The target was the ribonuclease P protein component from the Patescibacteria group.

Target sequence: MLKKKQRLSRAEFTNLLKQGRRLHSPYFSLLYMSAAETKCGLVVGKKIAKKATMRNKVRRQIYAIFGENLASLGKIYCVLLTRPNITSLSYLELKTEIEKAIKTIK

Starting nanobody, numbered sequentially along the chain: QVQLQESGGGLVQAGGSLRLSCAASGSVSSIGPMTWYRQAPGKQREWVATMNAGGSADYASSVEGRFTLSRDNAKNTVYLQMNSLKPEDTAVYYCNLLDLYAEYWGQGTQVTVSS

Every structure and binding outcome here came from prediction, and none was measured.

The first candidate changed the binder's CDR3 loop, Leu98 to Val, Asp99 to Ile and Leu100 to Val, and predicted binding improved. Val98 still rested against the target's Leu17 and Leu81 but left Arg22, while Val100 added Arg10 to its contacts with the helix residues Phe13, Thr14 and Leu17. Position 99 only grazed the target before and after. Nearby, the binder's Tyr101 moved its hydrogen bond from Arg10 to the backbone of Leu8 and settled against Phe13. Compact valines may have fitted this largely hydrophobic patch better, though no substitution was tested alone. All three were carried forward.

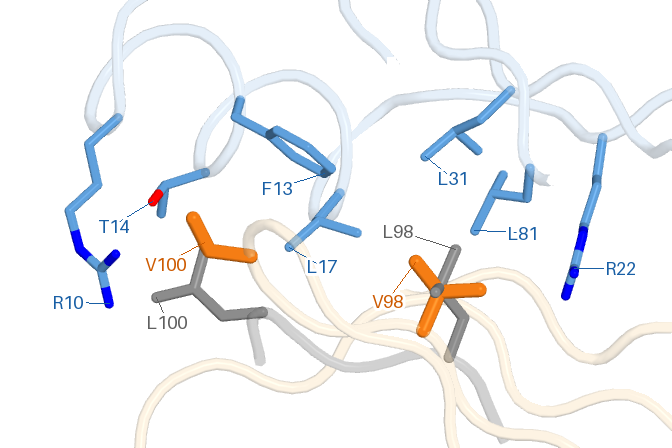
Leu100 to Val and Leu98 to Val, with old side chains in gray, new ones in orange, and target residues including Phe13, Leu17 and Leu81 in blue. In every panel, a dashed line is a polar contact in that particular model; only those that persist from model to model count as bonds in the text.

Following Ala53 to Ser in CDR2, the complex was predicted to be less stable than that of the parent, the best design so far. Alanine had leaned on the target's Lys18, and the serine candidate could not be placed reliably. A hydroxyl may have been awkward to accommodate so close to the helix. Ala53 stayed.

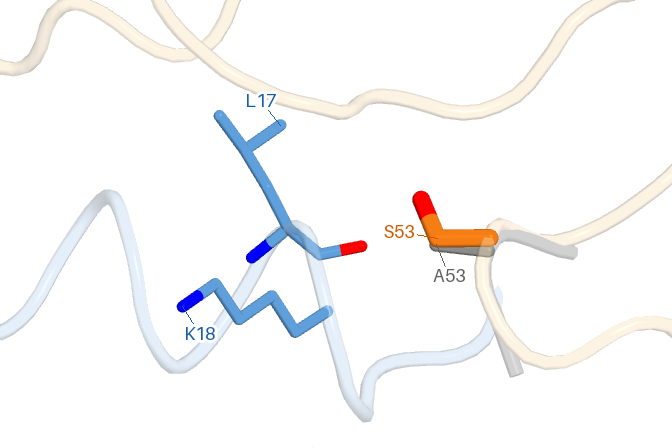
Ala53 to Ser, laid onto the parent's pose, beside the target's Leu17 and Lys18.

The Thr50 to Leu candidate, set against the parent, was a far weaker binder in the prediction. This CDR2 threonine had hydrogen-bonded to His24 on a target strand, and with leucine no dependable binding arrangement emerged. Leucine is both bulkier and nonpolar, so crowding may have mattered as well as the missing hydroxyl.

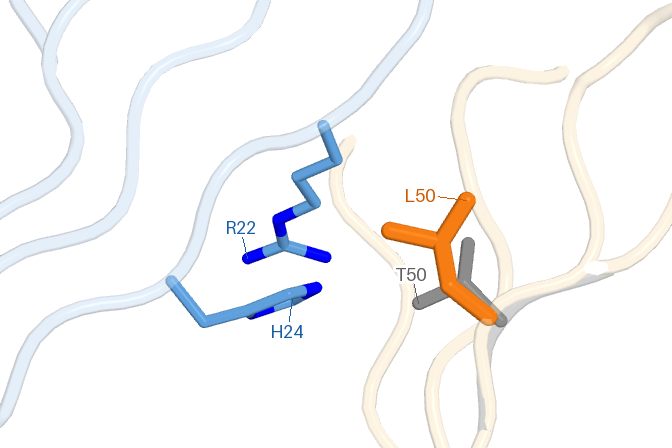
Thr50 to Leu, superimposed on the parent's pose, with the target's Arg22 and His24.

Carrying Tyr101 to Leu in CDR3, the binder fell far short of the parent in modelled binding. Tyrosine had lain against the target's Phe13 and hydrogen-bonded to the backbone of Leu8, whereas the new complex was too uncertain to interpret. A purely hydrocarbon side chain seemed a poor replacement beside that polar backbone, and the parent stood.

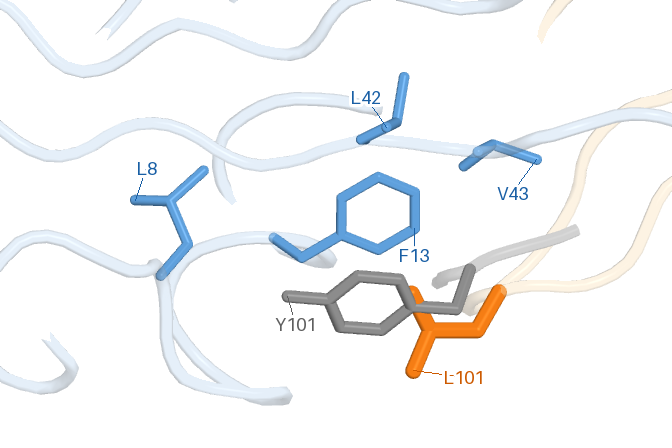
Tyr101 to Leu among the target's Leu8, Phe13, Leu42 and Val43.

For Pro33 to Gly in CDR1, together with Ala53 to Ile and Tyr101 to Ile, the computed binding verdict was much worse. The original residues had touched the target's Leu31, Lys18 and Phe13, respectively, with tyrosine also bonding to the Leu8 backbone. The candidate had no trustworthy placement, so the effects of a looser loop, extra bulk and a lost polar group could not be separated.

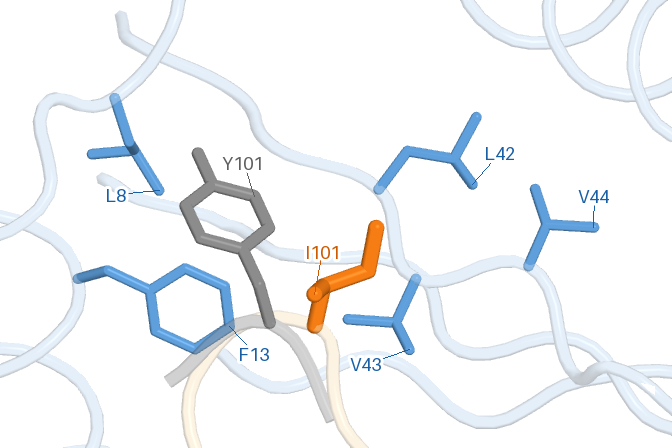
Tyr101 to Ile, overlaid on the parent's pose, near the target's Leu8, Phe13 and Val43.

Next came Val98 to Ala and Val100 to Leu, whose consequence was a large drop in predicted binding. Between them, the valines had covered the target's Arg10, Phe13, Thr14, Leu17 and Leu81, and their replacements yielded no convincing complex. Alanine may have underfilled the space by Leu17 and Leu81, although restoring the longer leucine could also have contributed. Both valines remained.

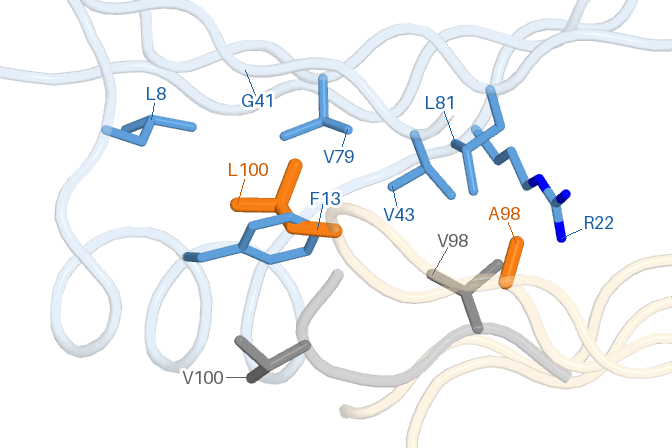
Val100 to Leu and Val98 to Ala, laid onto the parent's pose, with target residues including Phe13, Arg22 and Leu81.

After Ala53 to Gly, the modelled complex was more stable. Where alanine had pressed on the target's Lys18, glycine only brushed Leu17 and Lys18, and the binder's neighboring Asn52 gained a contact with Arg21. Removing the methyl group may have let CDR2 settle more comfortably against the end of the helix, which would also fit the setback with serine. This candidate became the parent.

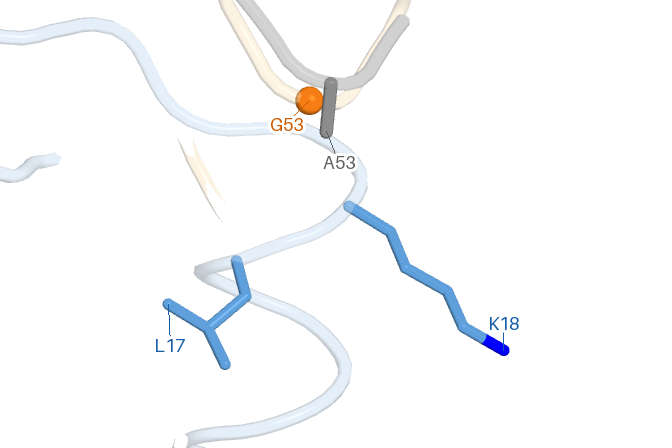
Ala53 to Gly next to the target's Leu17 and Lys18.

Compared with that parent, a candidate with Asp58 to Asn in CDR2 and Glu103 to Asp in CDR3 was predicted to bind far more weakly. Asp58 had formed a salt bridge with the target's Arg21, while Glu103 had formed one with Arg22 and touched Leu81. The binder now adopted a different pose, with Asn58 against Ser88 and Asp103 meeting His24 and pairing with Arg83. Neutralizing one acid and shortening the other probably undid the charge pairing that had helped orient the nanobody.

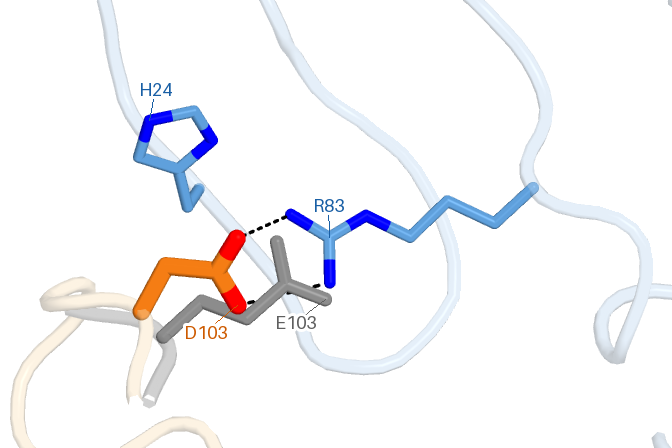
Glu103 to Asp, with the parent laid onto the new pose, beside the target's His24 and Arg83.

A binder bearing Pro33 to Leu and Tyr101 to Ile underperformed the parent in predicted binding. Leu33 skimmed the target's Leu17, Arg22, Leu31 and Leu81 in place of proline's firmer contact with Leu31, and Ile101 kept Phe13 but lost the bond to Leu8. The pose shifted, breaking hydrogen bonds from the binder's Thr35 to Arg22 and from its Tyr37 and Trp47 to His24, and bringing its Arg45 near the target's like-charged Lys47. New framework packing against Arg83 and Pro84 apparently did not compensate.

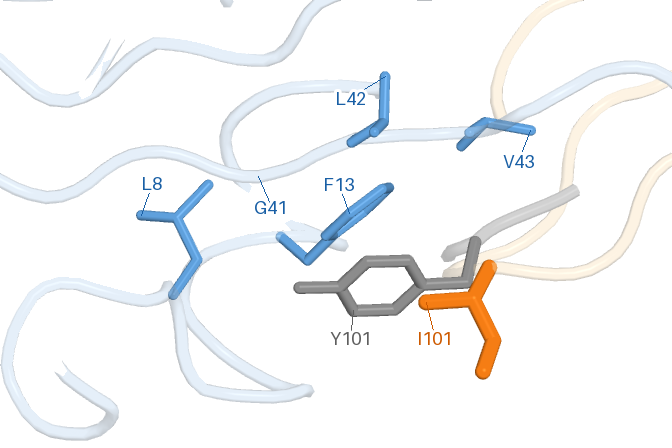
Tyr101 to Ile with the target's Leu8, Phe13 and Gly41 through Val43.

With Pro33 to Ala alone, the verdict on predicted binding was an improvement. Alanine gave up proline's packing against the target's Leu31 and only grazed Leu17. Elsewhere, the binder's Asn52 left Arg21 to lie against Lys18 and bond to its backbone, Tyr37 moved its packing from Arg83 to His24, and Thr50 lost its hydrogen bond to His24. The benefit therefore seemed indirect, perhaps because a smaller residue let the surrounding loops reseat. Ala33 was carried forward.

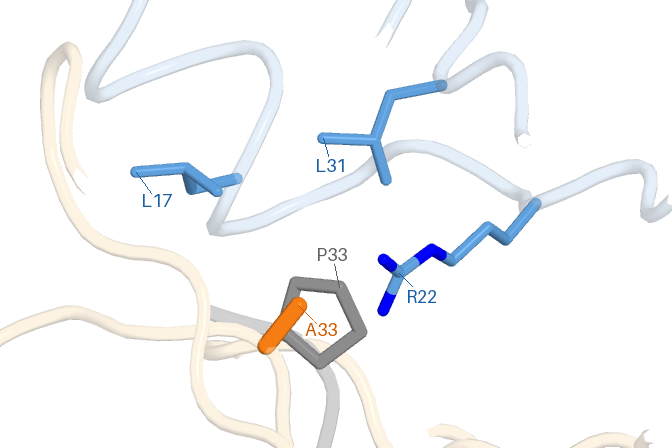
Pro33 to Ala near the target's Leu17, Arg22 and Leu31.

Thr50 to Ser and Val100 to Ser were examined together, and computed binding worsened sharply. Thr50 had been resting against the target's Arg22, and serine restored the hydrogen bond to His24. However, Ser100 made no lasting contact where valine had covered Arg10, Phe13 and Thr14, and the binder's Tyr37 lost its packing against His24. The lost packing probably outweighed the recovered bond, and neither serine was kept.

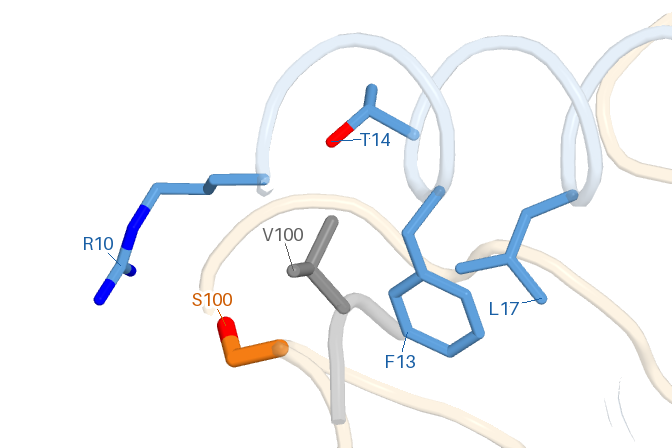
Val100 to Ser facing the target's Arg10, Phe13, Thr14 and Leu17.

Following Gly54 to Leu in CDR2 and Val98 to Ala, the complex was expected to be much less stable. Gly54 had made a backbone-to-backbone hydrogen bond with the target's Lys18, and Val98 had nestled among Phe13, Leu17 and Leu81. The candidate could not be positioned with confidence. Leucine may have strained the loop while alanine left a hydrophobic gap, but either could have dominated.

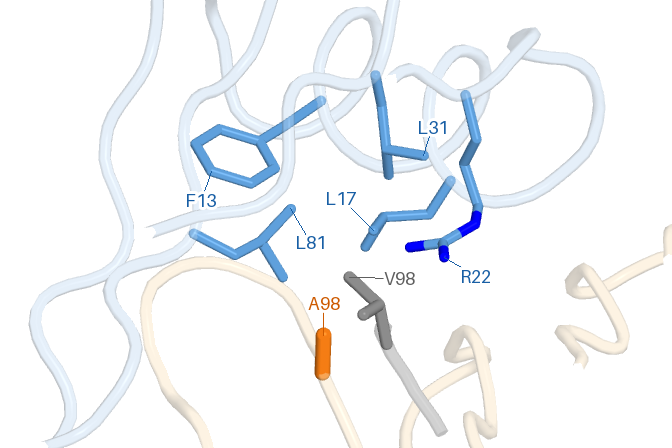
Val98 to Ala among target residues including Phe13, Leu17 and Leu81.

The candidate combining Ser56 to Arg in CDR2 with Tyr101 to Asn was a stronger predicted binder than the parent. Ser56 had made no consistent contact, whereas arginine reached the target's Arg21 and lay against it. Arginines can stack despite their shared charge, which may have applied here. Asn101 kept the contact with Phe13 without tyrosine's bond to Leu8, and the binder's Asn52 lost a contact with Gln19. These changes did not clearly explain the gain or show which substitution supplied it. Both entered the new parent.

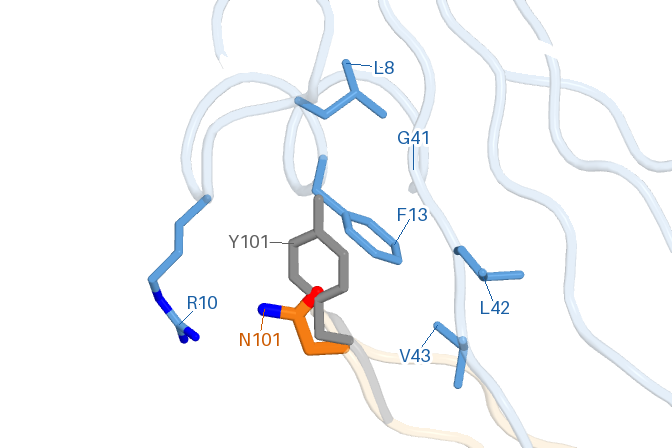
Tyr101 to Asn with target residues including Leu8, Arg10 and Phe13.

Given Ala33 to Val and Asn101 to Val, the binder trailed far behind the parent in modelled binding. Val33 turned alanine's light touches on the target's Leu17 and Leu31 into fuller packing, and Val101 met Phe13 just as asparagine had. The contacts did not account for the loss, and the pair was dropped.

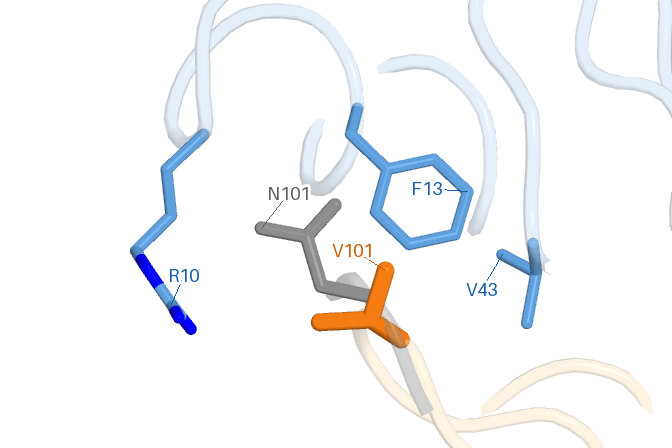
Asn101 to Val beside the target's Arg10, Phe13 and Val43.

The call on Asn52 to Ile in CDR2 was far poorer predicted binding. Asparagine had rested on the target's Lys18 and hydrogen-bonded to the backbone of Lys18 and Gly20, where the helix gives way to a loop. No reliable complex was found with isoleucine. Helix ends expose backbone groups that need polar partners, a role that an amide can fill and a hydrocarbon cannot, which likely explained the result.

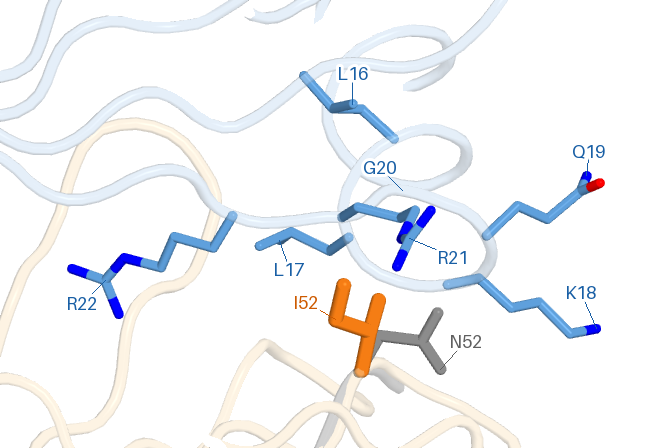
Asn52 to Ile, placed on the parent's pose, along the target's Leu16 through Arg22.

When Ile31 to Lys in CDR1 was paired with Val100 to Ile, predicted binding declined. Ile31 had leaned against the target's Lys18, but lysine only brushed Leu17, perhaps avoiding another positive charge. Ile100 retained Arg10 and Phe13 while losing Thr14, so the larger side chain bought no extra coverage. Either loss could have mattered, and the parent was retained.

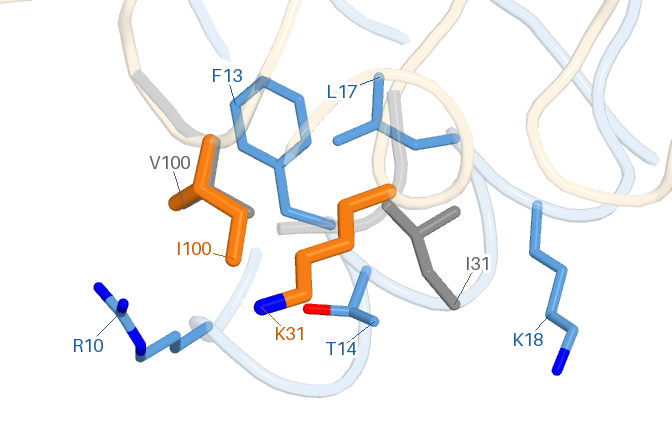
Val100 to Ile and Ile31 to Lys with the target's Arg10, Phe13, Thr14, Leu17 and Lys18.

After Gly53 to Leu, the computed complex was less stable. Leucine preserved glycine's backbone hydrogen bond with the target's Leu17 and added packing against Leu17 and Lys18, but the binder's Ile31 lost its own contact with Lys18. The new side chain may simply have displaced a useful neighbor, consistent with there being little spare room at position 53. Glycine stayed.

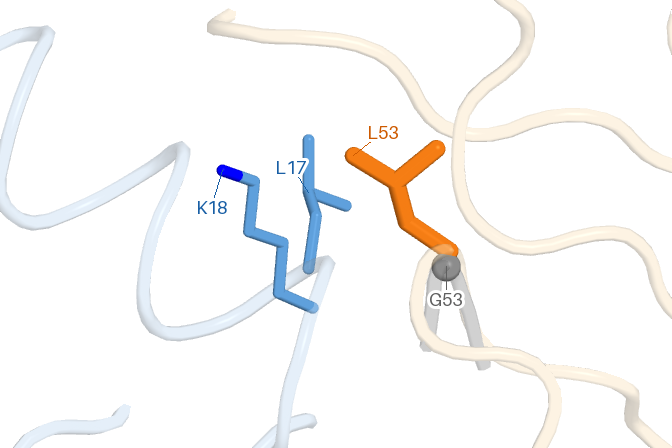
Gly53 to Leu against the target's Leu17 and Lys18.

Set against the parent, a candidate with Ala33 to Phe, Asn96 to Trp and Val98 to Asp was predicted to be a much weaker binder, and its placement was uncertain. Ala33 had lightly touched the target's Leu17 and Leu31, Asn96 in CDR3 had hydrogen-bonded to Arg22, and Val98 had sat among Phe13, Leu17 and Leu81. Large rings could have crowded the interface, and burying a charge in a hydrophobic patch is costly, but the individual effects were unresolved.

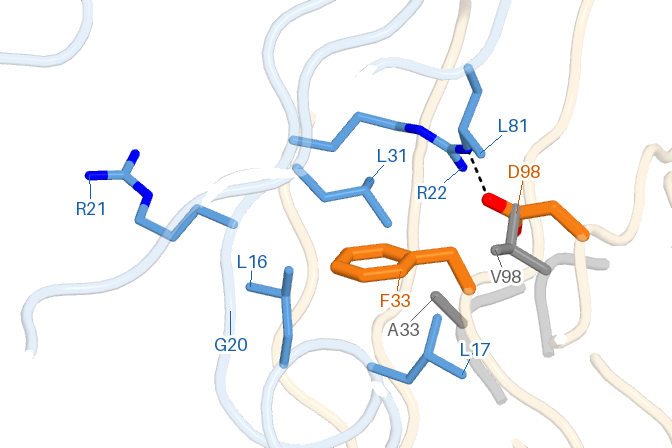
Ala33 to Phe and Val98 to Asp amid target residues including Leu17, Arg22, Leu31 and Leu81.

The best design overall was the candidate that introduced Ser56 to Arg and Tyr101 to Asn, having inherited Pro33 to Ala, Ala53 to Gly, Leu98 to Val, Asp99 to Ile and Leu100 to Val. It was predicted to bind far better than the starting nanobody, with a confidently modelled interface.

Final sequence: QVQLQESGGGLVQAGGSLRLSCAASGSVSSIGAMTWYRQAPGKQREWVATMNGGGRADYASSVEGRFTLSRDNAKNTVYLQMNSLKPEDTAVYYCNLVIVNAEYWGQGTQVTVSS

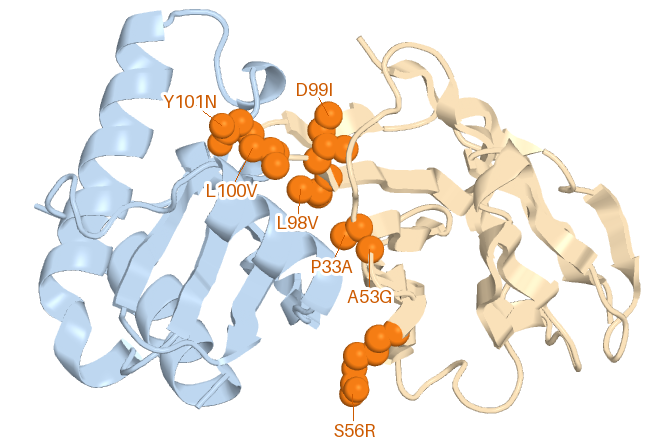
The whole final complex, with the target in pale blue, the binder in pale orange, and side chains that differ from the start as orange spheres.

Taken together, the predictions favored compact hydrophobic side chains on the target's Phe13, Leu17 and Leu81 patch and the adjoining helix surface, supplied by the binder's Val98 and Val100. At the helix end, they favored a close approach by CDR2, with Gly53, Gly54 and the polar Asn52 bonding to the target's backbone while Ile31 of CDR1 covered Lys18. Along the strands, the favored contacts were largely polar: the binder's Asp58 and Glu103 paired with Arg21 and Arg22, Thr35 and Asn96 bonded to Arg22, and the framework aromatics Tyr37 and Trp47 held His24. Alanine suited binder position 33, while Arg56 and Asn101 were supported only as a pair.

The predictions argued against adding a side chain at binder position 53 and against aliphatic replacements at 50, 52 and 101. On the less direct evidence of combined substitutions, they also disfavored bulk at 33, 54 or 96, moving away from valine at 98 or 100, and disturbing the acids at 58 and 103. What they favored most consistently was a close fit with small side chains and the polar anchors left in place.